# Tuning a minibinder against a HEPN domain protein

The starting design was a 73-residue minibinder that laid three strands and their neighboring loops against the strands of its target, a MAE-28990/MAE-18760-like HEPN domain-containing protein from Roseobacteraceae. All structures and binding outcomes here were predicted by computation, and none was measured.

Target sequence, possibly one domain of the protein: MTQNMTDQSEAPGTIAEMKEAVGSLFMLWSRVEADLVKALAELSGPPKADTPHGIGRTLAAWKALHEDIAGRGTDHLEVVCALHGHLAGALRVRNAIAHGLESYGIAGSDGSGEAYFQCRLKDAPEVITLRHLKACLSRLAGARMHISRLTYAALHPGERGLQSLYDDVTDLMRRHED

Starting binder: MDKEYEYKGKLKFSYEGYDIEGEVFYSKKNKRILVAPFLDKKKVSELSEDEQEILAKILNKKEVKEEILKKFL

Predicted complex (target, then binder):
């Protein structure tokens, strides 16, 4: 596979690139949702009748369960909250495209031509650029491993090496902030 | 981590017989304006390639870009 080495990485995206990014977004979120469901089951036992429906409720339940287990004011919960914020931001992008997509375009008003998705959620106009979508994909891909690592940490409080785990998660979020 | 672009309002003007409208967005982080335009009431996704080129050409004119900056920023 030729990476866009011969193309400028900051050039406007093509329709094919936009379609690929949207497809990747849905596929990756399917995996993240499965990771979250697995984490919930490992932390609280077999699925219950009140198992969350949908990605948003699953993500919220995941955070709440870590809060119940680790308690407030802990390094563990601080890291969980930070990761939750990154995932929630990426979920907003996914939801805007999944439920609000009305149009798209290659060219913008600034002459540089930034590919975008034009969305509307509850009558609020919103635009998601291809660049922002790709940043969300990178953030999601980097975050998947840490969901399971945080499950391990929650089940083994006080174990040696947990600070390195928290440092790794923090570094990921620092690199993908913006 | 929330919205990169903030909605600033609607753009509307006529150019060479075309009705141009658009939703105007601004990214404070990148200091960039993005216009999601309409040409004669059609969204970009409904336009032919020729119509898309016309629309892009109009929106890239210096005087149009400067007017958008003045009105929305």
């Amino acid at each position: 596979m030729t990476q866009n080495m011969t193309d400028q990485s900051e050039a406007p995206g093509t329709i094919a690139e936009m379609k690929e990014a949207v497809g990747s977004l849905f596929m990756l979120w399917s995996r993240v949702e499965a990771d979250l469901v697995k984490a919930l089951a490992e932390l609280s036992g077999p699925p219950k009748a009140d198992t969350p429906h949908g990605i948003g409720r699953t993500l919220a339940a995941w955070k709440a369960l870590h809060e119940d287990i680790a308690g407030r004011g802990t390094d563990h919960l601080e890291v969980v909250c930070a990761l939750h914020g990154h995932l929630a931001g990426a979920l907003r992008v996914r939801n805007a495209i999944a439920h609000g997509l009305e149009s798209y375009g290659i060219a913008g008003s600034d002459g540089s031509g930034e590919a975008y998705f034009q969305c509307r959620l509850k009558d609020a106009p919103e635009v998601i650029t291809l660049r922002h979508l790709k940043a969300c994909l990178s953030r999601l891909a980097g975050a998947r491993m840490h969901i399971s690592r945080l499950t391990y940490a929650a089940l083994h409080p006080g174990e040696r090496g947990l600070q390195s785990l928290y440092d790794d998660v923090t570094d990921l979020m620092r690199r993908h902030e913006d | 981590m929330d919205k990169e672009y903030e909605y600033k309002g609607k753009l509307k003007f006529s150019y060479e017989g075309y009705d141009i409208e658009g939703e105007v967005f601004y990214s404070k982080k990148n200091k960039r304006i993005l216009v999601a335009p309409f040409l004669d009431k059609k969204k970009v996704s409904e336009l032919s390639e020729d119509e898309q080129e016309i629309l892009a050409k109009i929106l890239n004119k210096k005087e149009v870009k400067e007017e958008i900056l003045k009105k929305f920023l």

At the center, binder Leu34 and Ala36 rested on target Tyr116, while binder Tyr5, Tyr7 and Phe25 covered target Pro125, Glu126, Val127 and Thr129. Binder Glu4, Glu23 and Arg32 formed salt bridges with target Arg131, Arg120 and Glu114, respectively, and binder Ser45 hydrogen bonded to target Ser103. Each trial mutated the current lead, meaning the best binder so far.

## The third strand and the loop beyond it

Trial 1 introduced Arg32Asn + Val35Asn into the third strand. Arg32 had paired with target Glu114, and Val35 had grazed target Ser109 and Tyr116. Predicted binding was reduced, and the starting design was kept. No reliable bound arrangement emerged. Asparagine favors strands less than valine does, so a destabilized sheet was one possible cause.

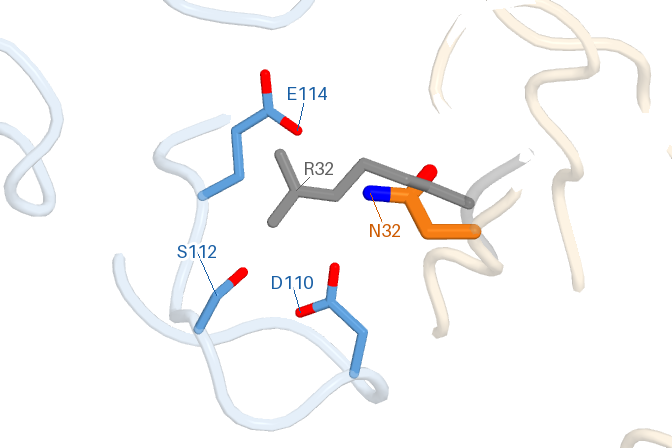
Arg32Asn laid onto the earlier pose, with the old side chain gray, the new one orange, and target Asp110, Ser112 and Glu114 blue. The close-ups each come from a single predicted structure, whose polar contacts are dashed; the description keeps to bonds found in a majority of the models.

Trial 2 tested Val44Met + Ala56Asn. Loop residue Val44 had brushed target Ser103, Tyr104, Gly105 and Tyr116, while Ala56 in the first helix had no lasting contact. The variant was expected to be a stronger binder and became the current lead. Met44 now also reached target Ile106, Asn56 lightly touched target Ile106 and Gly108, and binder Lys43 gained a hydrogen bond to the backbone of target Glu102. The longer side chains may have filled this edge better, although their contributions could not be separated.

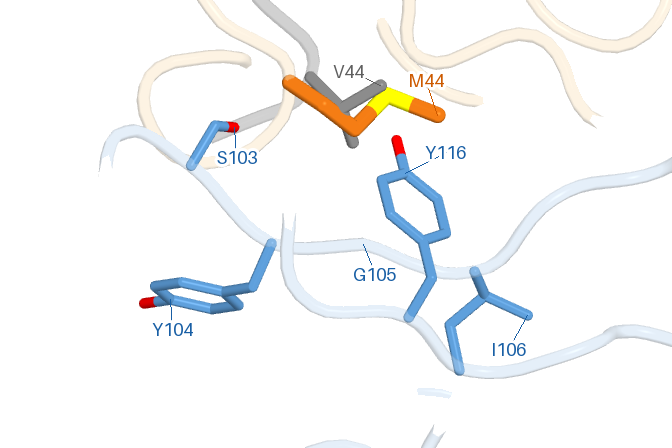
Val44Met beside target Ser103 through Ile106 and Tyr116.

In trial 3, Met1Lys + Lys43Thr changed a terminal residue that had skimmed target Arg139 and Glu177, and the loop lysine lying on target Glu102 and Ser103. Predicted binding was essentially unchanged, so neither mutation was kept. Lys1 grazed target Gly89, and Thr43 hydrogen bonded to target Ser103 in place of Glu102, plausibly an even exchange.

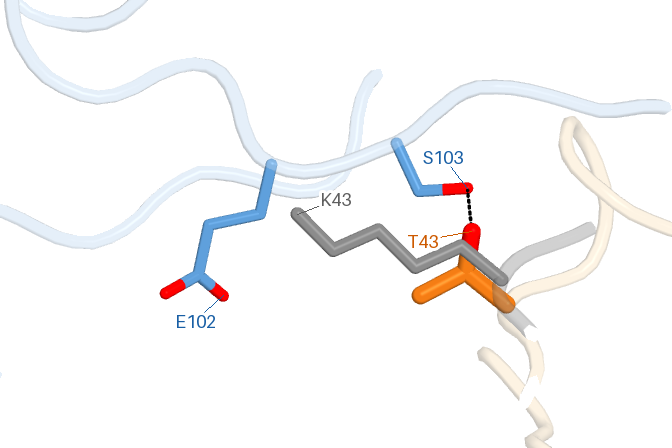
Lys43Thr with target Glu102 and Ser103.

## The sheet and its charged rim

Trial 4 combined Tyr7Phe + Ser27Asn. Tyr7 in the first strand had rested on target Pro125, and Ser27 in the second had no steady partner. The pair was predicted to be beneficial and was carried forward. Phe7 kept the proline contact, which evidently needed no hydroxyl, and Asn27 stayed off the target. Binder Glu4 gained contacts with target Thr129 and His132, and binder Glu23 hydrogen bonded to target Gln118, suggesting that the sheet had settled more snugly.

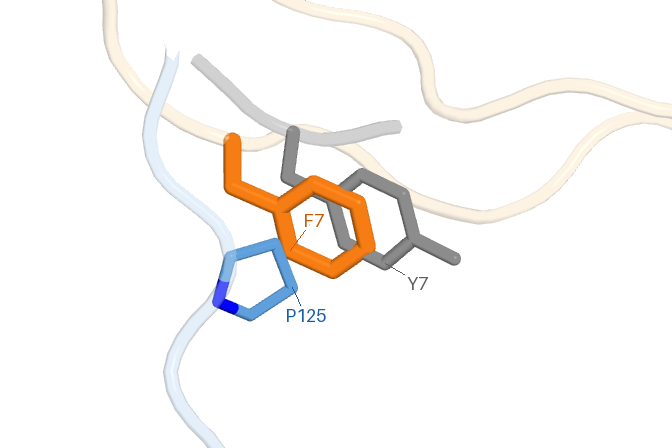
Tyr7Phe next to target Pro125.

Trial 5 made Ser14Lys + Asn30Glu, at first-strand and loop positions that had no stable target contact. The effect was predicted to be neutral, and the current lead stood. Glu30 formed a salt bridge with target Arg131, while Lys14 found no partner. Binder Leu34 gained contact with target Ala107, but binder Asn56 lost a hydrogen bond to the backbone of target Gly108. A bridge at the rim may barely repay the cost of stripping water from its charges.

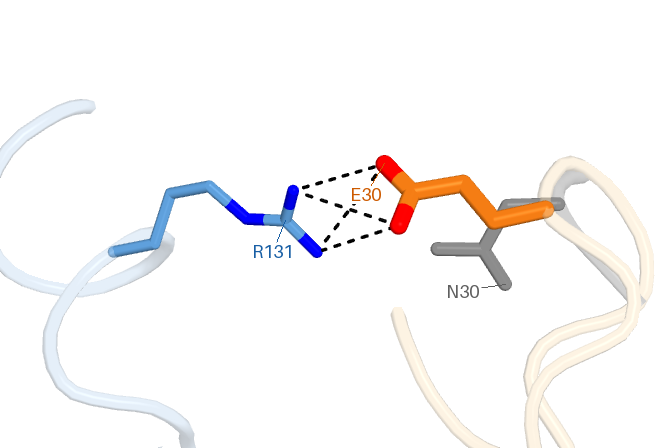
Asn30Glu with target Arg131.

Trial 6 tried Lys3Pro + Asn30Glu + Arg32Lys. Loop residue Lys3 had leaned on target Glu126, Asn30 had been free, and Arg32 had paired with target Glu114. Predicted binding stayed about level, and the variant was set aside. Pro3 lost contact, Glu30 again bridged to target Arg131, and Lys32 sat near that same positive charge instead of pairing with Glu114. Gains and losses may have canceled, or these contacts may have mattered little.

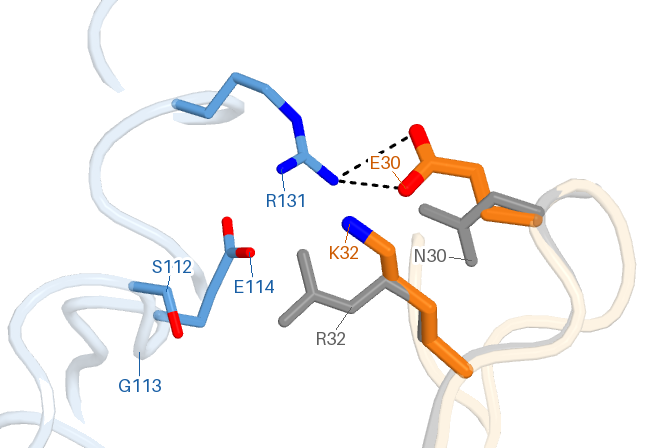
Arg32Lys and Asn30Glu among target Ser112, Gly113, Glu114 and Arg131.

## Around target Tyr116 and Gln118

Trial 7 placed Ala36Thr + Pro37Ile in the third strand. Ala36 had nestled against target Tyr116 and Gln118, and Pro37 had just reached Tyr116. The variant was expected to be a far weaker binder and was dropped. It could not be positioned confidently on the target. Branched threonine may have crowded a space suited to a methyl group, though replacing proline could also have reshaped the strand.

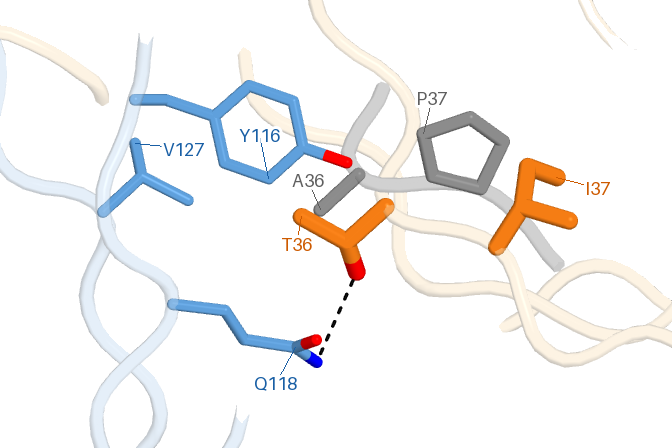
Ala36Thr and Pro37Ile with target Tyr116, Gln118 and Val127.

Trial 8 paired Asp2Lys + Met44Gly. Both loop residues had made only light contacts, Asp2 with target Arg92 and His132, and Met44 with target Ser103 through Ile106 and Tyr116. The pair was predicted to be deleterious and was not retained. Lys2 still brushed target His132, and the Gly44 backbone hydrogen bonded to target Ser103. However, binder Ser45 lost its hold on Ser103, and binder Asn56 its bond to target Gly108. Flexible glycine may have let the loop rearrange at its neighbors' expense.

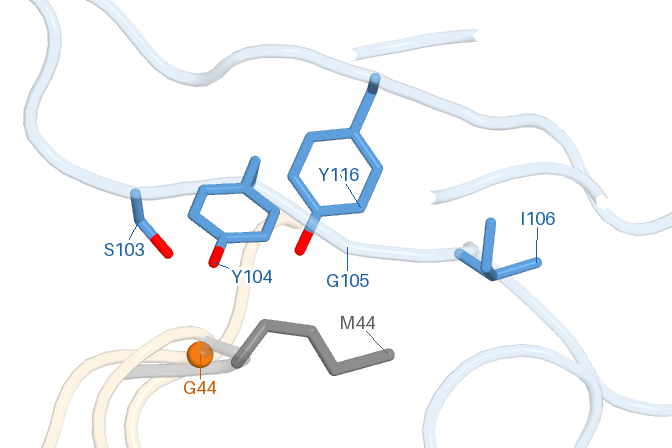
Met44Gly beside target Ser103 through Ile106 and Tyr116.

Trial 9 introduced Asp2Glu + Tyr5Asn + Glu23Met. Asp2 had grazed target Arg92 and His132, and loop residue Tyr5 had covered target Val127 and Thr129. Glu23 in the second strand had engaged target Gln118, Arg120 and Pro125. Predicted binding was reduced, leaving the current lead in place. Glu2 lost contact, Asn5 kept only Val127, and binder Glu4 let go of Thr129. Met23 lay against Gln118 and Pro125 without the hydrogen bond or salt bridge. Losing the carboxylate, the aromatic ring or both probably explained the decline.

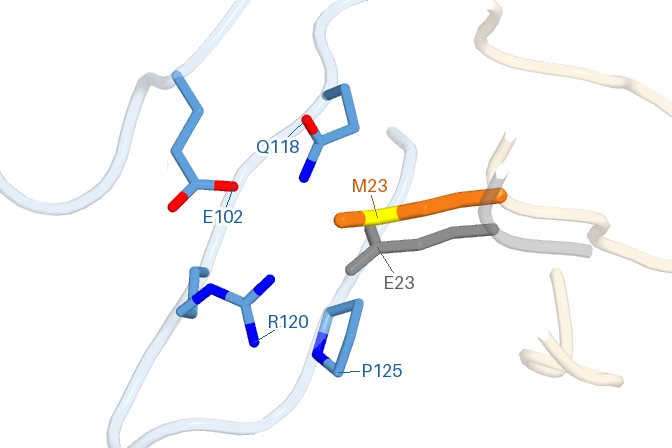
Glu23Met amid target Glu102, Gln118, Arg120 and Pro125.

In trial 10, Ala36Tyr + Met44Leu replaced the alanine facing target Tyr116 and Gln118 and the methionine skimming the target strand around Gly105. Predicted binding was greatly reduced, and the variant was discarded. No dependable model of the complex resulted. Since leucine resembles methionine, the likelier cause was a bulky ring in alanine's small space.

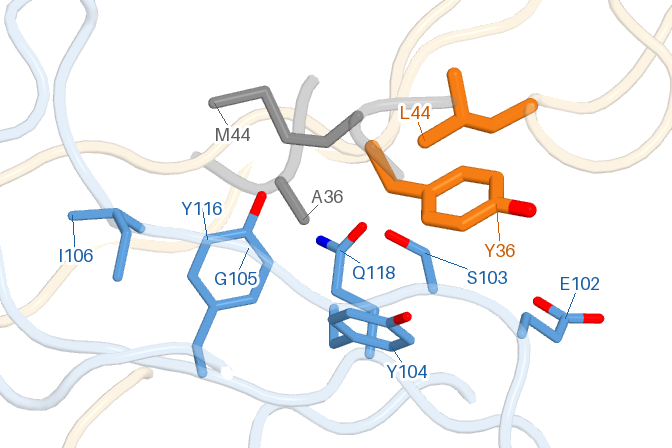
Ala36Tyr and Met44Leu with target Glu102 through Ile106, Tyr116 and Gln118.

## The N-terminal loop, first helix and periphery

Trial 11 tested Lys3Tyr + Glu53Lys + Asn60Asp. Lys3 had rested on target Glu126. In the first helix, Glu53 had no steady contact and Asn60 had brushed target Gly108 and Ser109. Predicted binding was improved, and all three mutations entered the current lead. The binder shifted, with Tyr3 lying against target Arg131, His132 and Ala135 and hydrogen bonding to the backbone of target Asp178. Asp60 bonded to the backbone of target Ser109, while binder Glu4 released target Thr129. An aromatic ring can cover a helix surface and a carboxylate suits backbone amides, so either new anchor could have helped.

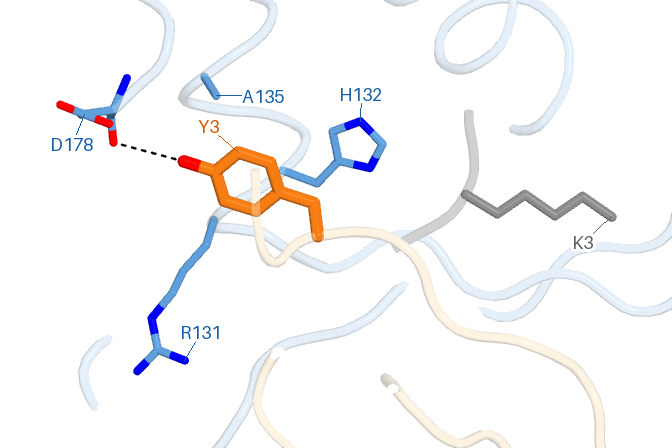
Lys3Tyr with target Arg131, His132, Ala135 and Asp178, the old binder laid onto the new pose.

Trial 12 made Glu23Val + Lys53Asp + Asn56Glu. Glu23 had bonded to target Gln118 and Arg120, Lys53 had been free, and Asn56 had hydrogen bonded to the backbone of target Ile106. A weaker binder was expected, so the current lead was kept. Val23 only grazed target Gln118 and Pro125, Asp53 stayed free, and Glu56 rested on target Gly108 without the backbone bond. Binder Tyr3 and Ser45 also lost hydrogen bonds. Valine cannot pair with arginine, and glutamate cannot donate to a backbone carbonyl, so lost polar contacts were a likely cause.

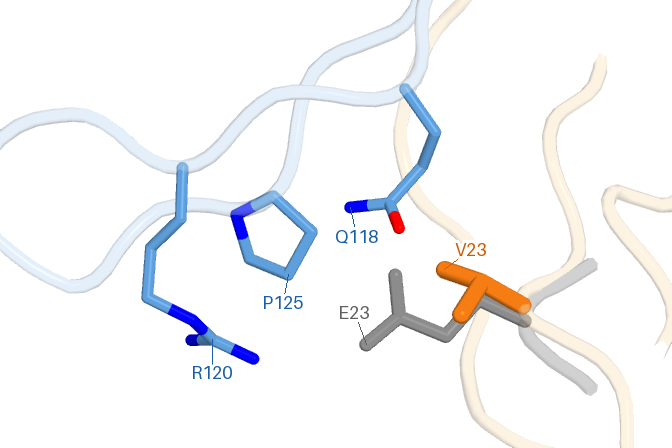
Glu23Val with target Gln118, Arg120 and Pro125.

Trial 13 combined Asn30Glu + Ser48Thr, at two loop positions without regular target partners. The pair was predicted to be neutral and was left behind. Thr48 remained free, and Glu30 once more paired with target Arg131. That salt bridge had now appeared in different combinations without any net predicted gain.

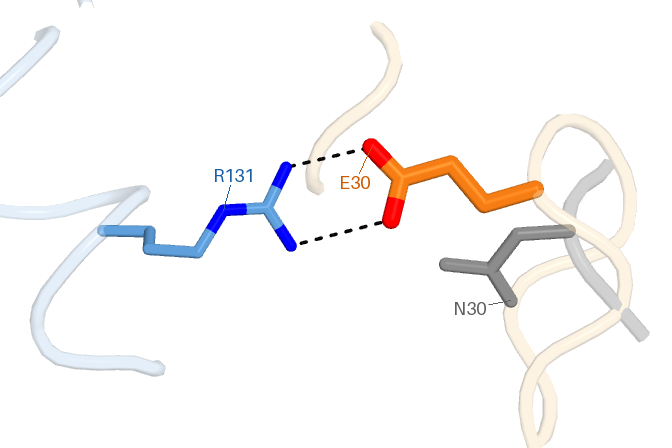
Asn30Glu near target Arg131.

Trial 14 introduced Arg32Lys + Phe38Lys + Leu55Val. In the third strand, Arg32 had by then only skimmed target Asp110 and Ser112, and Phe38 had grazed target Gln118. Leu55 in the first helix had no steady contact. The variant was expected to be a far stronger binder and became the current lead. None of the new side chains steadily touched the target. Binder Asp60 gained contact with target Gly108, and binder Tyr3 lost its bond to target Asp178. These small changes did not explain so large an effect.

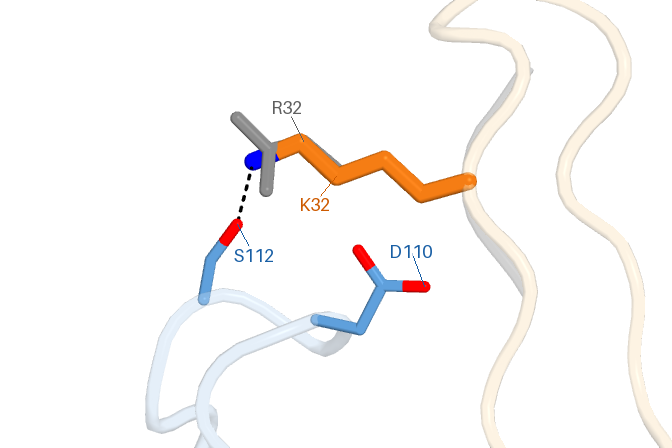
Arg32Lys with target Asp110 and Ser112.

## The center and the contact with target Ser103

Trial 15 tried Tyr5Asp + Ala36Gln + Ser45Ala. Tyr5 had covered target Val127 and Thr129, Ala36 had faced target Tyr116 and Gln118, and loop residue Ser45 had hydrogen bonded to target Ser103 and the Tyr104 backbone. The set was predicted to be strongly deleterious and was rejected. With no trustworthy placement, the cause remained uncertain: a lost ring, a crowded center and a missing hydroxyl were all plausible.

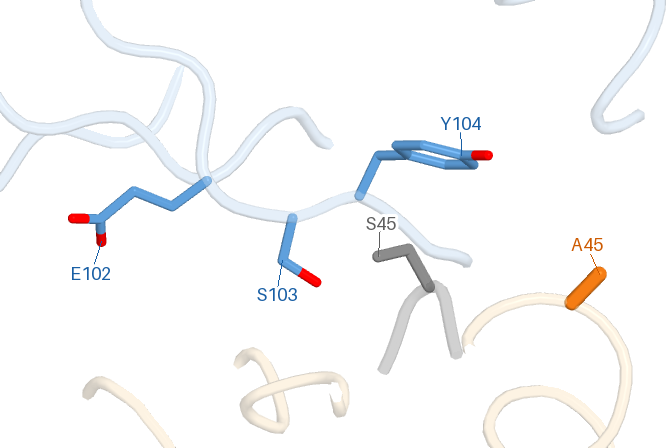
Ser45Ala laid onto the earlier pose, beside target Glu102, Ser103 and Tyr104.

Trial 16 made Ala36Glu + Met44Glu + Ser45Glu. Ala36 had sat against target Tyr116 and Gln118, Met44 had brushed the target strand around Gly105, and Ser45 had held target Ser103 and Tyr104. Predicted binding was sharply reduced, and the current lead stayed. Again no convincing complex emerged. Burying several negative charges against uncharged residues was probably costly, as was enlarging binder position 36.

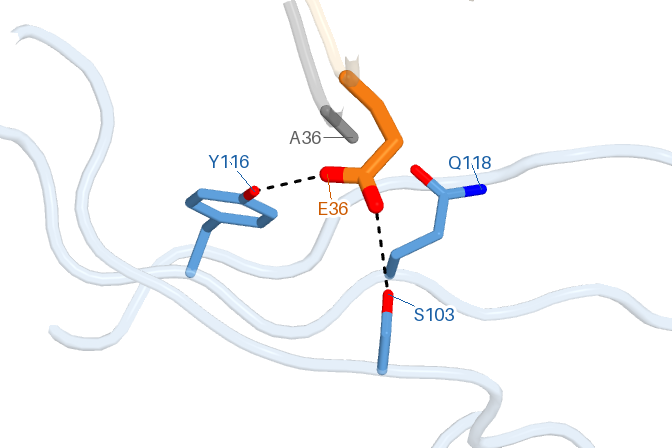
Ala36Glu with target Ser103, Tyr116 and Gln118.

## The whole interface

The best design came from trial 14. It carried Lys3Tyr + Tyr7Phe + Ser27Asn + Arg32Lys + Phe38Lys + Val44Met + Glu53Lys + Leu55Val + Ala56Asn + Asn60Asp. Its interface was modelled with confidence, and its predicted binding was greatly improved over the start.

Final binder: MDYEYEFKGKLKFSYEGYDIEGEVFYNKKNKKILVAPKLDKKKMSELSEDEQKIVNKILDKKEVKEEILKKFL

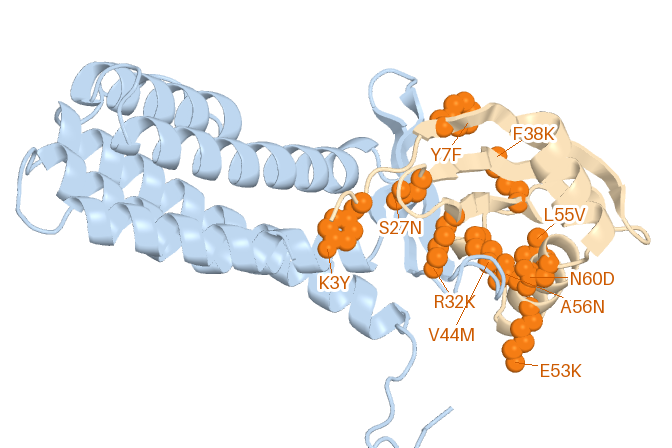
The final complex, with the target pale blue, the binder pale orange, and side chains that differ from the start as orange spheres.

The predictions favored a close-fitting center, with binder Leu34 and a small Ala36 against target Tyr116. Beside it, aromatic rings at binder positions 5, 7 and 25 covered the target strand from Pro125 to Thr129, and binder Tyr3 extended that cover to the target helix at Arg131, His132 and Ala135.

Around this center they favored specific polar partners: a carboxylate at binder position 23 for target Gln118 and Arg120, and serine at 45 for target Ser103 and Tyr104. Binder Lys43, Asn56 and Asp60 hydrogen bonded to the target backbone, and binder Lys65 paired with target Asp110.

Above all, the predictions argued against enlarging binder Ala36, since every variant that did so was expected to bind far more weakly. They also disfavored variants that removed binder Glu23, Tyr5 or Ser45, put glycine at 44, or placed asparagines at 32 and 35, while an added salt bridge to target Arg131 offered no evident benefit. Because mutations always came in groups, each of these preferences remained an inference.